# Fitting an antibody to an acidic helix of a Chitinophaga DUF2750 protein

The most distinctive residue at this site is a helical glutamate, flanked by a leucine and a valine in an otherwise acidic stretch. The target is a DUF2750 domain-containing protein from Chitinophaga, and the binder is an antibody Fv. Every structure and outcome here is a model's prediction, and nobody has measured binding.

Target: MISEKEINALINQDANIRFEYTVKRIADFELVWVIEKAEKFILLGDNFGNYIFPIWPFKEFAEIFCVGEYADCRVSSIPLDEFLEVDIPHFREQGFKMSLFPLSTGKGGVVDIEMFLGVLGEELDKY

Starting Fv: VH: QVQLQQPGAELVKPGASVKLSCKASGYISPTSPIHWVKQRPGRGLEWIGRIILGFGRAKYNEKFKSKATLTVDKPSSTAYMQLSSLTSEDSAVYYCARFEFGLTISTDYWGQGTTLTVSS VL: QAVVTQESALTTSPGETVTLTCRSSTGSERGRYLFNWVQEKPDHLFTGLIGGGTNRIPGVPARFSGSLIGDKAALTITGAQTEDEAIYFCALYYNSQWVFGGGTKLTVL

Computed backbone of the complex, before any changes:
């Protein structure tokens, strides 16, 4: 569980800082936080018809996203190895992009799956 | 087309260690796991563990944690399994295999297996 | 630890439809159950048939199909052929681990 001070510090950072924070926390804790509705992962969209899979470093940050049209979503976690072995292949097949630590009040950065995997791999190599 | 290449046989003495190789050829995603499976006659298949090639992340069946060590050489796409403190119970055929899940298309590749004989 | 149970042996005839079953001893309270089917022919030749419970591996004959109901999986061979005589293993992915069933020996007479 993270402090309210840390929460406030991170939600006020720009998307690049939230992205880097998310990669580091996922590599350290080996959990990926996601949101669901009716047993389905929630996807975001862009103005170009792309589907975007959102992830968060901690439960509390995913819960903060769950307002407005997302208020009835459930936050859940996926072990990192399961995410890599099962979910990543599914996202590739479906052509999804990813967003790390999006906020409901503004758009987060959108990245390709391979960009995410490259940066995660570099972070995992530090351990 | 993906292929997994394993040496055919290894003969070792009790108490020694052996390092078995599994070389992947063809495209392999960095998230692709390489699994190791033990087969003894009449005993079916036992999953030993798997390693995610691009990340070098291993997970083990608890039964094999003190017996097996999985590593990878990323540039050559070669996975290794070291078996330590060998006994006759370790005599078996050891397979490497790659499973990948898709929503509509899945893949599954098996090596030909390495026959390990532990004999004095 | 999960246990995966399969029929030990089944007998069929050419042209018949046969169904092999695979069952986990654990229900999912979290995570996902995924089943793979693998064929072992004489001389230790392993061929993947079905991934994720239902997805036929490319190159596998259309007579092989997989189905999935909760913690159970089935492999159906529609119109069995003599070359289908083999041992069929089910492998369960659960909680980032794999568990193999004991294998079903299929005889085609």
């Amino acid at each position: 569980m993270i402090s309210e001070k840390e929460i406030n510090a991170l939600i006020n950072q720009d998307a690049n800082i939230r992205f880097e924070y998310t990669v580091k926390r996922i590599a350290d804790f080996e959990l990926v936080w996601v949101i669901e509705k009716a047993e389905k992962f929630i996807l975001l969209g862009d103005n170009f018809g792309n589907y975007i899979f959102p992830i968060w470093p901690f439960k509390e940050f995913a819960e903060i996203f769950c307002v407005g049209e997302y208020a009835d979503c459930r936050v859940s976690s996926i072990p990192l190895d399961e995410f890599l072995e099962v979910d990543i292949p599914h996202f590739r097949e479906q052509g999804f992009k990813m967003s790390l630590f999006p906020l409901s009040t503004g758009k987060g950065g959108v990245v390709d799956i391979e960009m995410f995997l490259g940066v995660l791999g570099e972070e995992l190599d530090k351990y | 087309q993906v292929q997994l290449q394993q040496p055919g046989a290894e003969l070792v003495k009790p108490g020694a260690s052996v390092k078995l190789s599994c070389k992947a050829s063809g495209y392999i995603s960095p998230t692709s796991p390489i699994h190791w499976v033990k087969q003894r006659p009449g005993r079916g298949l036992e999953w030993i563990g798997r390693i995610i090639l691009g990340f070098g992340r291993a997970k083990y069946n608890e039964k094999f944690k003190s017996k097996a060590t999985l590593t990878v050489d990323k540039p050559s796409s070669t996975a290794y399994m070291q078996l330590s403190s060998l006994t006759s119970e370790d005599s078996a055929v050891y397979y490497c295999a790659r499973f990948e899940f898709g929503l509509t298309i899945s893949t599954d590749y098996w090596g030909q297996g390495t026959t390990l004989t532990v004999s004095s | 630890q999960a246990v995966v149970t399969q029929e030990s042996a089944l007998t069929t005839s050419p042209g018949e439809t046969v169904t092999l079953t695979c069952r986990s001893s654990t229900g999912s309270e979290r995570g996902r159950y995924l089943f793979n089917w693998v064929q072992e022919k004489p001389d230790h030749l392993f061929t993947g048939l079905i991934g994720g419970g239902t997805n036929r591996i490319p190159g596998v004959p259309a007579r092989f199909s997989g189905s999935l109901i909760g913690d159970k999986a089935a492999l159906t061979i529609t119109g069995a052929q003599t070359e289908d005589e083999a041992i069929y293993f089910c492998a369960l992915y659960y909680n980032s681990q794999w568990v193999f069933g004991g294998g079903t020996k299929l005889t085609v007479l």

Numbering is sequential along each chain, not by an antibody scheme. Binder residues are marked heavy or light, and all others belong to the target.

## 1. Heavy R50->E + heavy G102->T

Heavy R50 in CDR-H2 forms salt bridges with the target's D81 and that glutamate, E85, while heavy G102 in CDR-H3 grazes H90 and E93. The design scores far below the start, and the model finds no reliable placement for it. Putting an acid against acids probably causes repulsion, though the threonine may contribute.

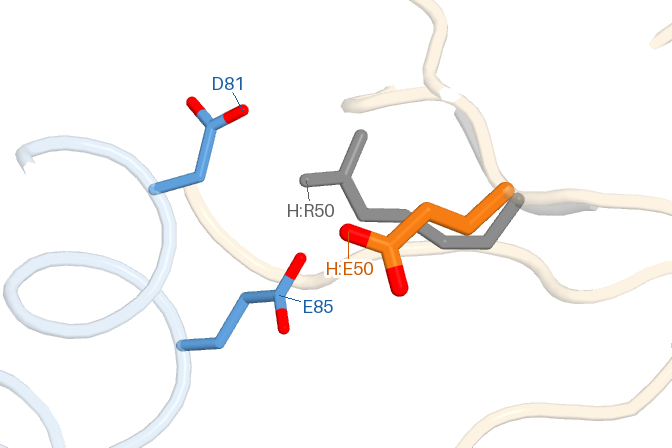
Heavy R50->E laid onto the earlier pose, with the old side chain gray, the new one orange and target D81 and E85 blue. These views use one predicted model apiece and draw its polar contacts as dashes; the discussion ignores those that don't recur across predictions.

## 2. Light W98->L

Light W98 in CDR-L3 has no consistent contact with the target. With leucine the Fv is more likely to bind, by the model, and the replacement is kept. The leucine makes no steady contact either, but heavy P33 now meets E85 and heavy F101 leaves V86. The effect may be indirect, through how the loops settle.

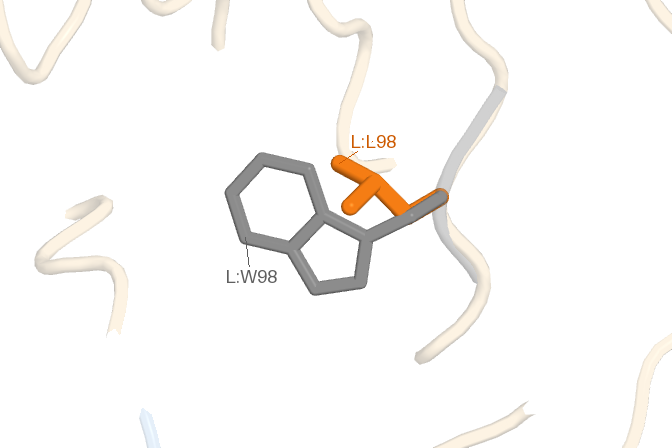
Light W98->L, with no target residue near enough to draw.

## 3. Heavy Y27->S + light R32->Y

Heavy Y27 in CDR-H1 only brushes the target's R92. Light R32 in CDR-L1 lies against E82 and V86 and pairs its charge with E82 and D87. This design scores far below the best so far, and its pose is too uncertain to read. Losing the arginine's salt bridges is a plausible cause, but neither replacement is tested alone.

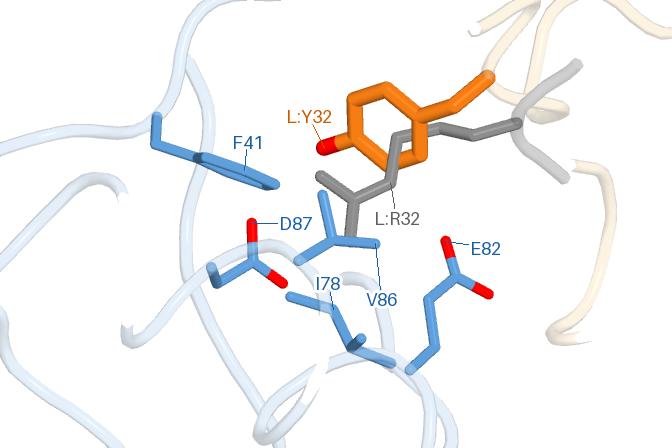
Light R32->Y near target E82, V86 and D87.

## 4. Heavy E100->Q + light Y93->R

Heavy E100 in CDR-H3 just reaches P89, while light Y93 in CDR-L3 hydrogen-bonds to E85 and rests against E85 and V86. By the model, the pair makes binding less likely. The glutamine has no stable contact, and the arginine turns to form a salt bridge with E82. That bridge may be a poor trade for the ring's contacts, although the heavy replacement could also cost something.

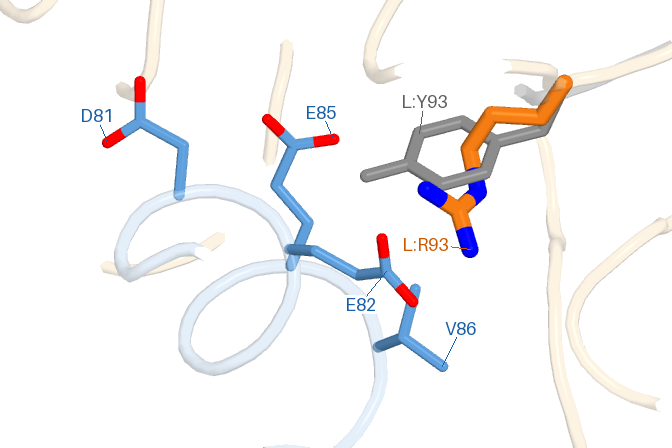
Light Y93->R beside target D81, E82, E85 and V86.

## 5. Heavy E100->V

Here heavy E100, with its marginal contact to P89, changes alone. The result scores below the best design so far. Valine finds no lasting partner, and heavy F55 loses L120. The glutamate may help shape CDR-H3, since its own contacts hardly explain the drop.

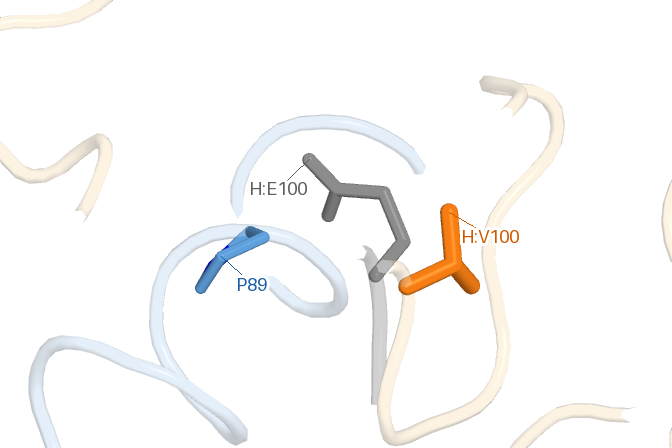
Heavy E100->V near target P89.

## 6. Light Y33->Q

Light Y33 sits in CDR-L1 without steadily touching the target. The glutamine version scores above the best design so far and is carried forward. It too stays off the target, while heavy L103 shifts from H90 to P89. These contacts leave the gain unexplained.

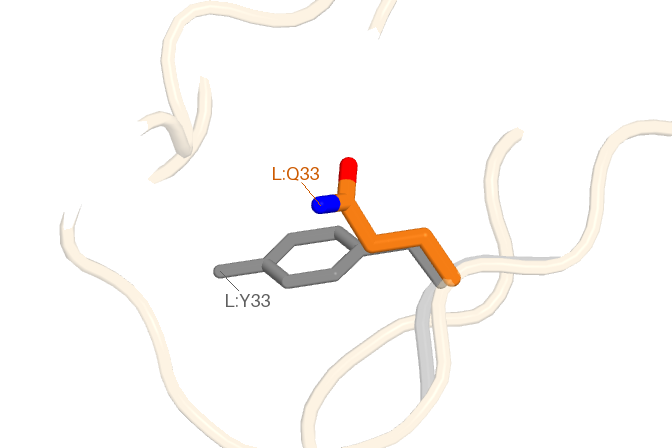
Light Y33->Q, with no target residue in drawing range.

## 7. Heavy I52->T + heavy F55->W

Both positions are in CDR-H2. Heavy I52 lies against D81, L84 and E85, and heavy F55 covers a hydrophobic patch formed by L84, L117, L120, G121 and L124. The model rates this design less likely to bind. Tryptophan reaches the same patch, but threonine loses the isoleucine's contacts, and heavy T31 comes away from I88. Lost packing at heavy 52 is a reasonable suspect, though the bulkier ring cannot be cleared.

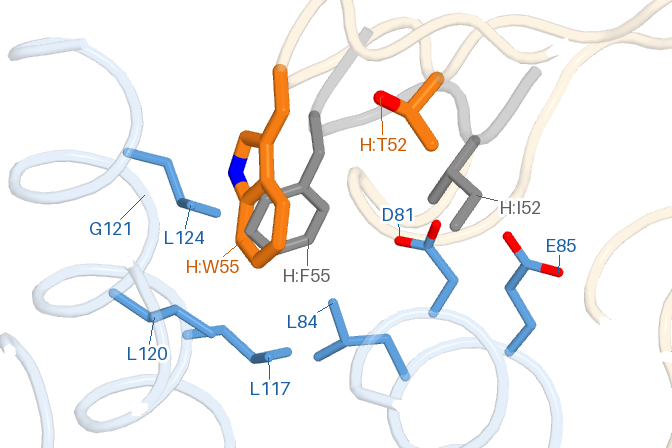
Heavy I52->T + heavy F55->W with target D81, L84, E85, L117, L120, G121 and L124.

## 8. Light Y93->W

Light Y93 offers a ring to E85 and V86 and a hydrogen bond to E85. Tryptophan scores about level with it, so tyrosine stays. The indole preserves those interactions and also reaches E82. An aromatic hydrogen-bond donor seems to suit this position, with no evident reward for extra size.

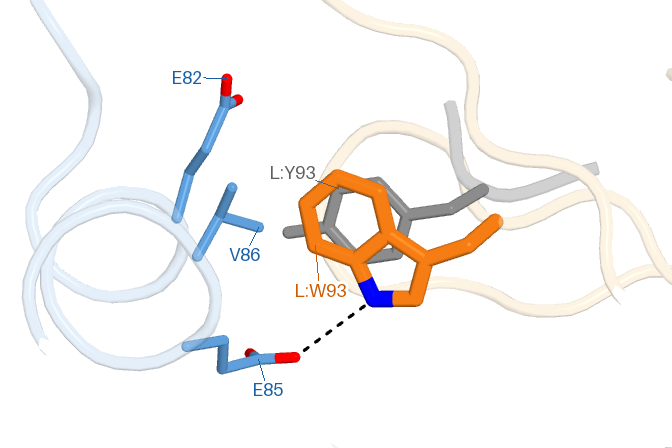
Light Y93->W against target E82, E85 and V86.

## 9. Heavy I52->R

This replacement puts a positive charge where heavy I52 contacts D81, L84 and E85. The design scores below the best so far. The arginine forms salt bridges with D81 and E85, but the isoleucine's packing goes, and heavy R50 loses its own bridge to E85. The neighbouring arginines probably compete for the same acids, so added charge need not help even on an acidic surface.

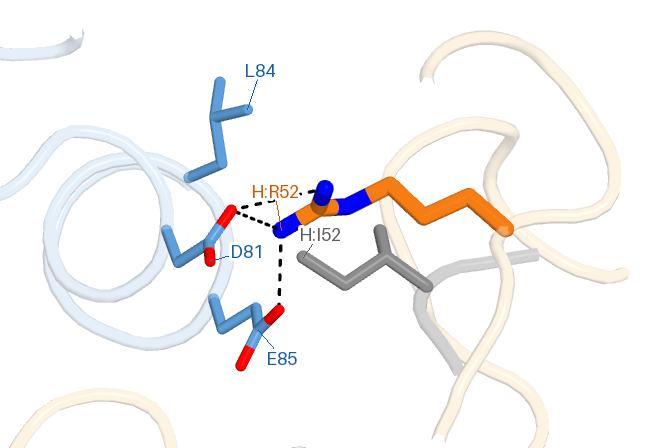
Heavy I52->R with target D81, L84 and E85.

## 10. Light N95->S

Light N95 in CDR-L3 has no regular partner on the target. Serine leaves the Fv about as likely to bind, by the model, and the best design so far stands. It grazes E82, and heavy R57 settles against D81, apparently to little effect.

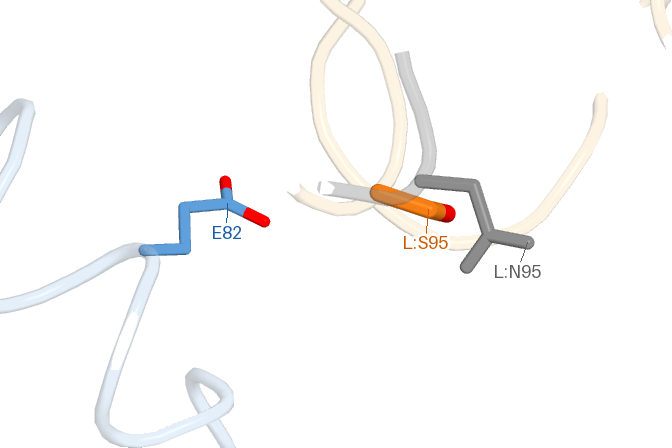
Light N95->S near target E82.

## 11. Heavy D108->T + light N95->S

The same serine now comes with a replacement at heavy D108 in CDR-H3. Neither original residue holds a contact with the target. Together they score above the best design so far, and both are kept.

Neither new side chain engages the target, but heavy L103 trades P89 for H90 and Q94 and gains a backbone hydrogen bond to E93. Because serine alone changes little, the gain points to the threonine or to the combination. Removing the aspartate may reposition CDR-H3 or ease repulsion from the acidic target.

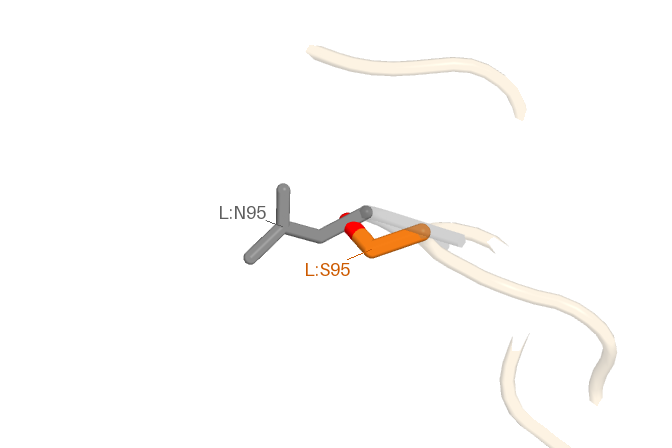
Light N95->S, with no target residue close enough to show.

## 12. Light Y93->W

On the updated Fv, light Y93 still contacts V86 and hydrogen-bonds to E85. Tryptophan again scores about the same and is not adopted. It retains these interactions and adds E82, which supports the idea that either ring can do the job.

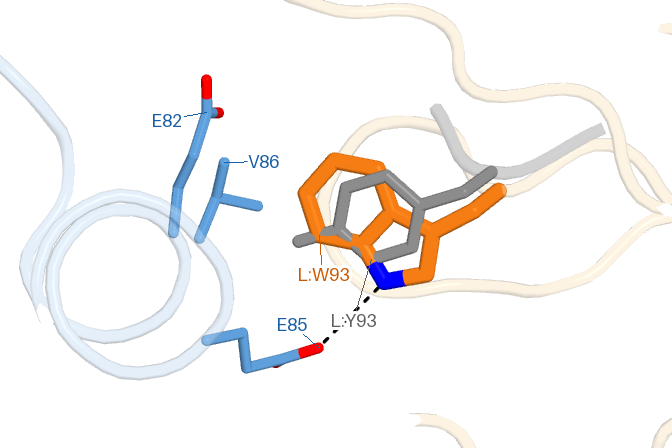
Light Y93->W alongside target E82, E85 and V86.

## 13. Light S28->A

Light S28 in CDR-L1 makes no persistent target contact. The predicted chance of binding is essentially unchanged, and serine remains. Alanine is equally uninvolved. Light R30 moves away from the like charge of the target's R74, with no apparent benefit.

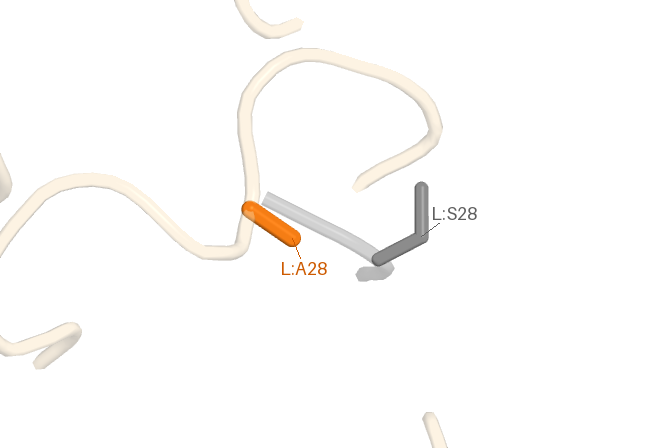
Light S28->A, with the old binder laid onto the new pose and no target residue near enough to draw.

## 14. Heavy F55->L

Heavy F55 spans L84, L117, L120, G121 and L124. With leucine, the design is less likely to bind, by the model. The smaller side chain only skims L84 and G121, and heavy I52 loses D81. Hydrophobicity alone seems insufficient: G121 has no side chain, which probably leaves a hollow among the leucines that a broad ring fills better.

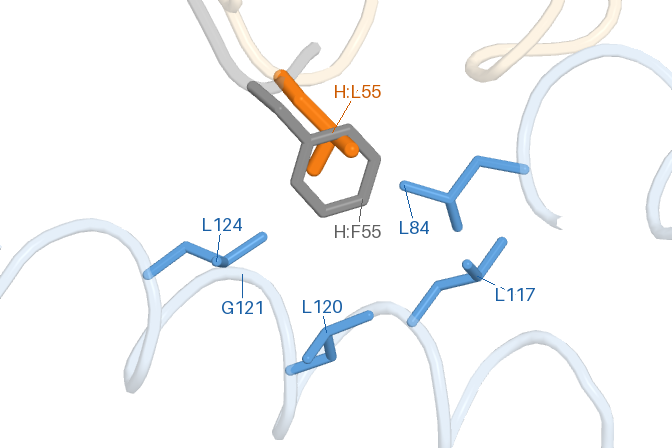
Heavy F55->L over target L84, L117, L120, G121 and L124.

## 15. Heavy A58->T

Heavy A58 in CDR-H2 has no steady hold on the target. Threonine scores on a par with the best design so far and is not carried forward. It gains no contact itself, while heavy F101 picks up V86 and heavy L103 releases Q94. The position appears to tolerate a small change.

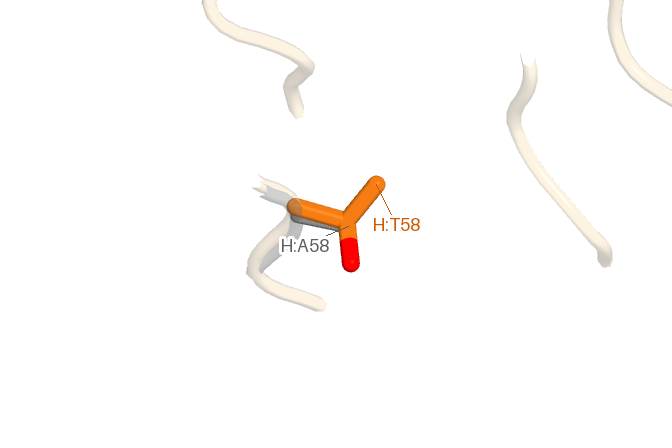
Heavy A58->T, with no target residue within drawing distance.

## 16. Heavy P30->W + heavy G102->Y

Heavy P30 in CDR-H1 lightly touches R92, and heavy G102 just reaches H90 and E93. The pair scores far below the best design so far. Tryptophan lands on L117 and G118 and tyrosine on P89, while heavy F55 loses L117 and L120. The added bulk may displace existing packing, or CDR-H3 may need glycine's flexibility. This design cannot separate the two.

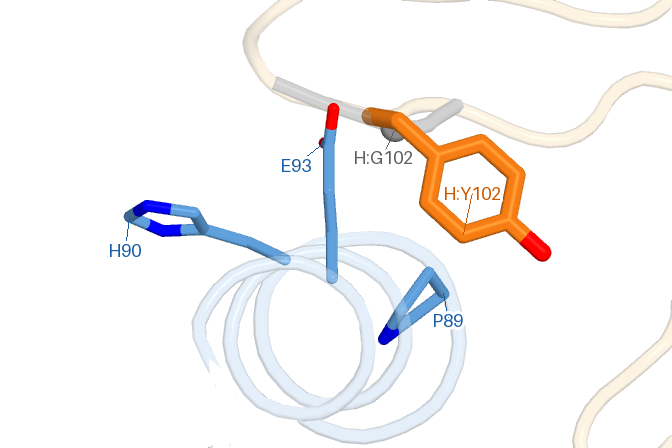
Heavy G102->Y near target P89, H90 and E93.

## The resulting Fv and what the target wants

Design 11 is the best overall. It carries heavy D108->T + light Y33->Q + light N95->S + light W98->L, scores far above the start and has a confidently predicted interface. None of these replacements steadily contacts the target.

Final Fv: VH: QVQLQQPGAELVKPGASVKLSCKASGYISPTSPIHWVKQRPGRGLEWIGRIILGFGRAKYNEKFKSKATLTVDKPSSTAYMQLSSLTSEDSAVYYCARFEFGLTISTTYWGQGTTLTVSS VL: QAVVTQESALTTSPGETVTLTCRSSTGSERGRQLFNWVQEKPDHLFTGLIGGGTNRIPGVPARFSGSLIGDKAALTITGAQTEDEAIYFCALYYSSQLVFGGGTKLTVL

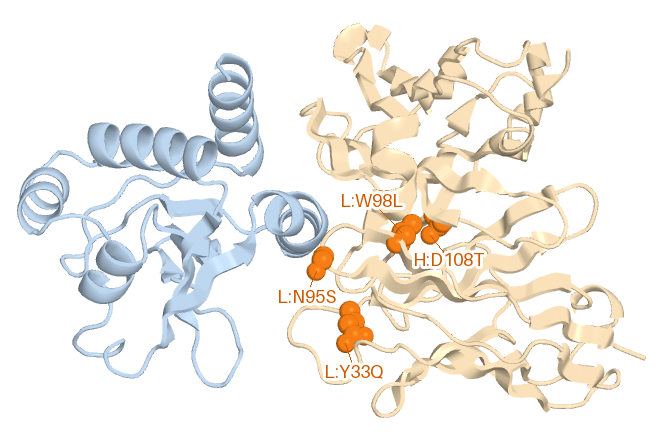
The whole final complex, with the target pale blue, the binder pale orange and side chains that differ from the start as orange spheres.

The predictions favor arginines facing the acids: heavy R50 at D81 and E85, heavy R57 at E30 and D81, and light R32 at E82 and D87. They also favor a broad ring at heavy 55 over the leucine patch, nonpolar packing at heavy 52, and an aromatic donor to E85, tyrosine or tryptophan, at light 93. Heavy T31 and light L34 add packing, and heavy residues 103 to 105 hydrogen-bond to E93, though none of these is varied.

By the model, it is best to avoid shrinking heavy F55, crowding heavy R50 with an arginine at heavy 52, or putting valine at heavy 100. Removing heavy R50 or light R32 and enlarging heavy P30 or G102 also look risky, on the evidence of paired replacements only. The predicted gains come from keeping the contact residues and adjusting the loop positions around them.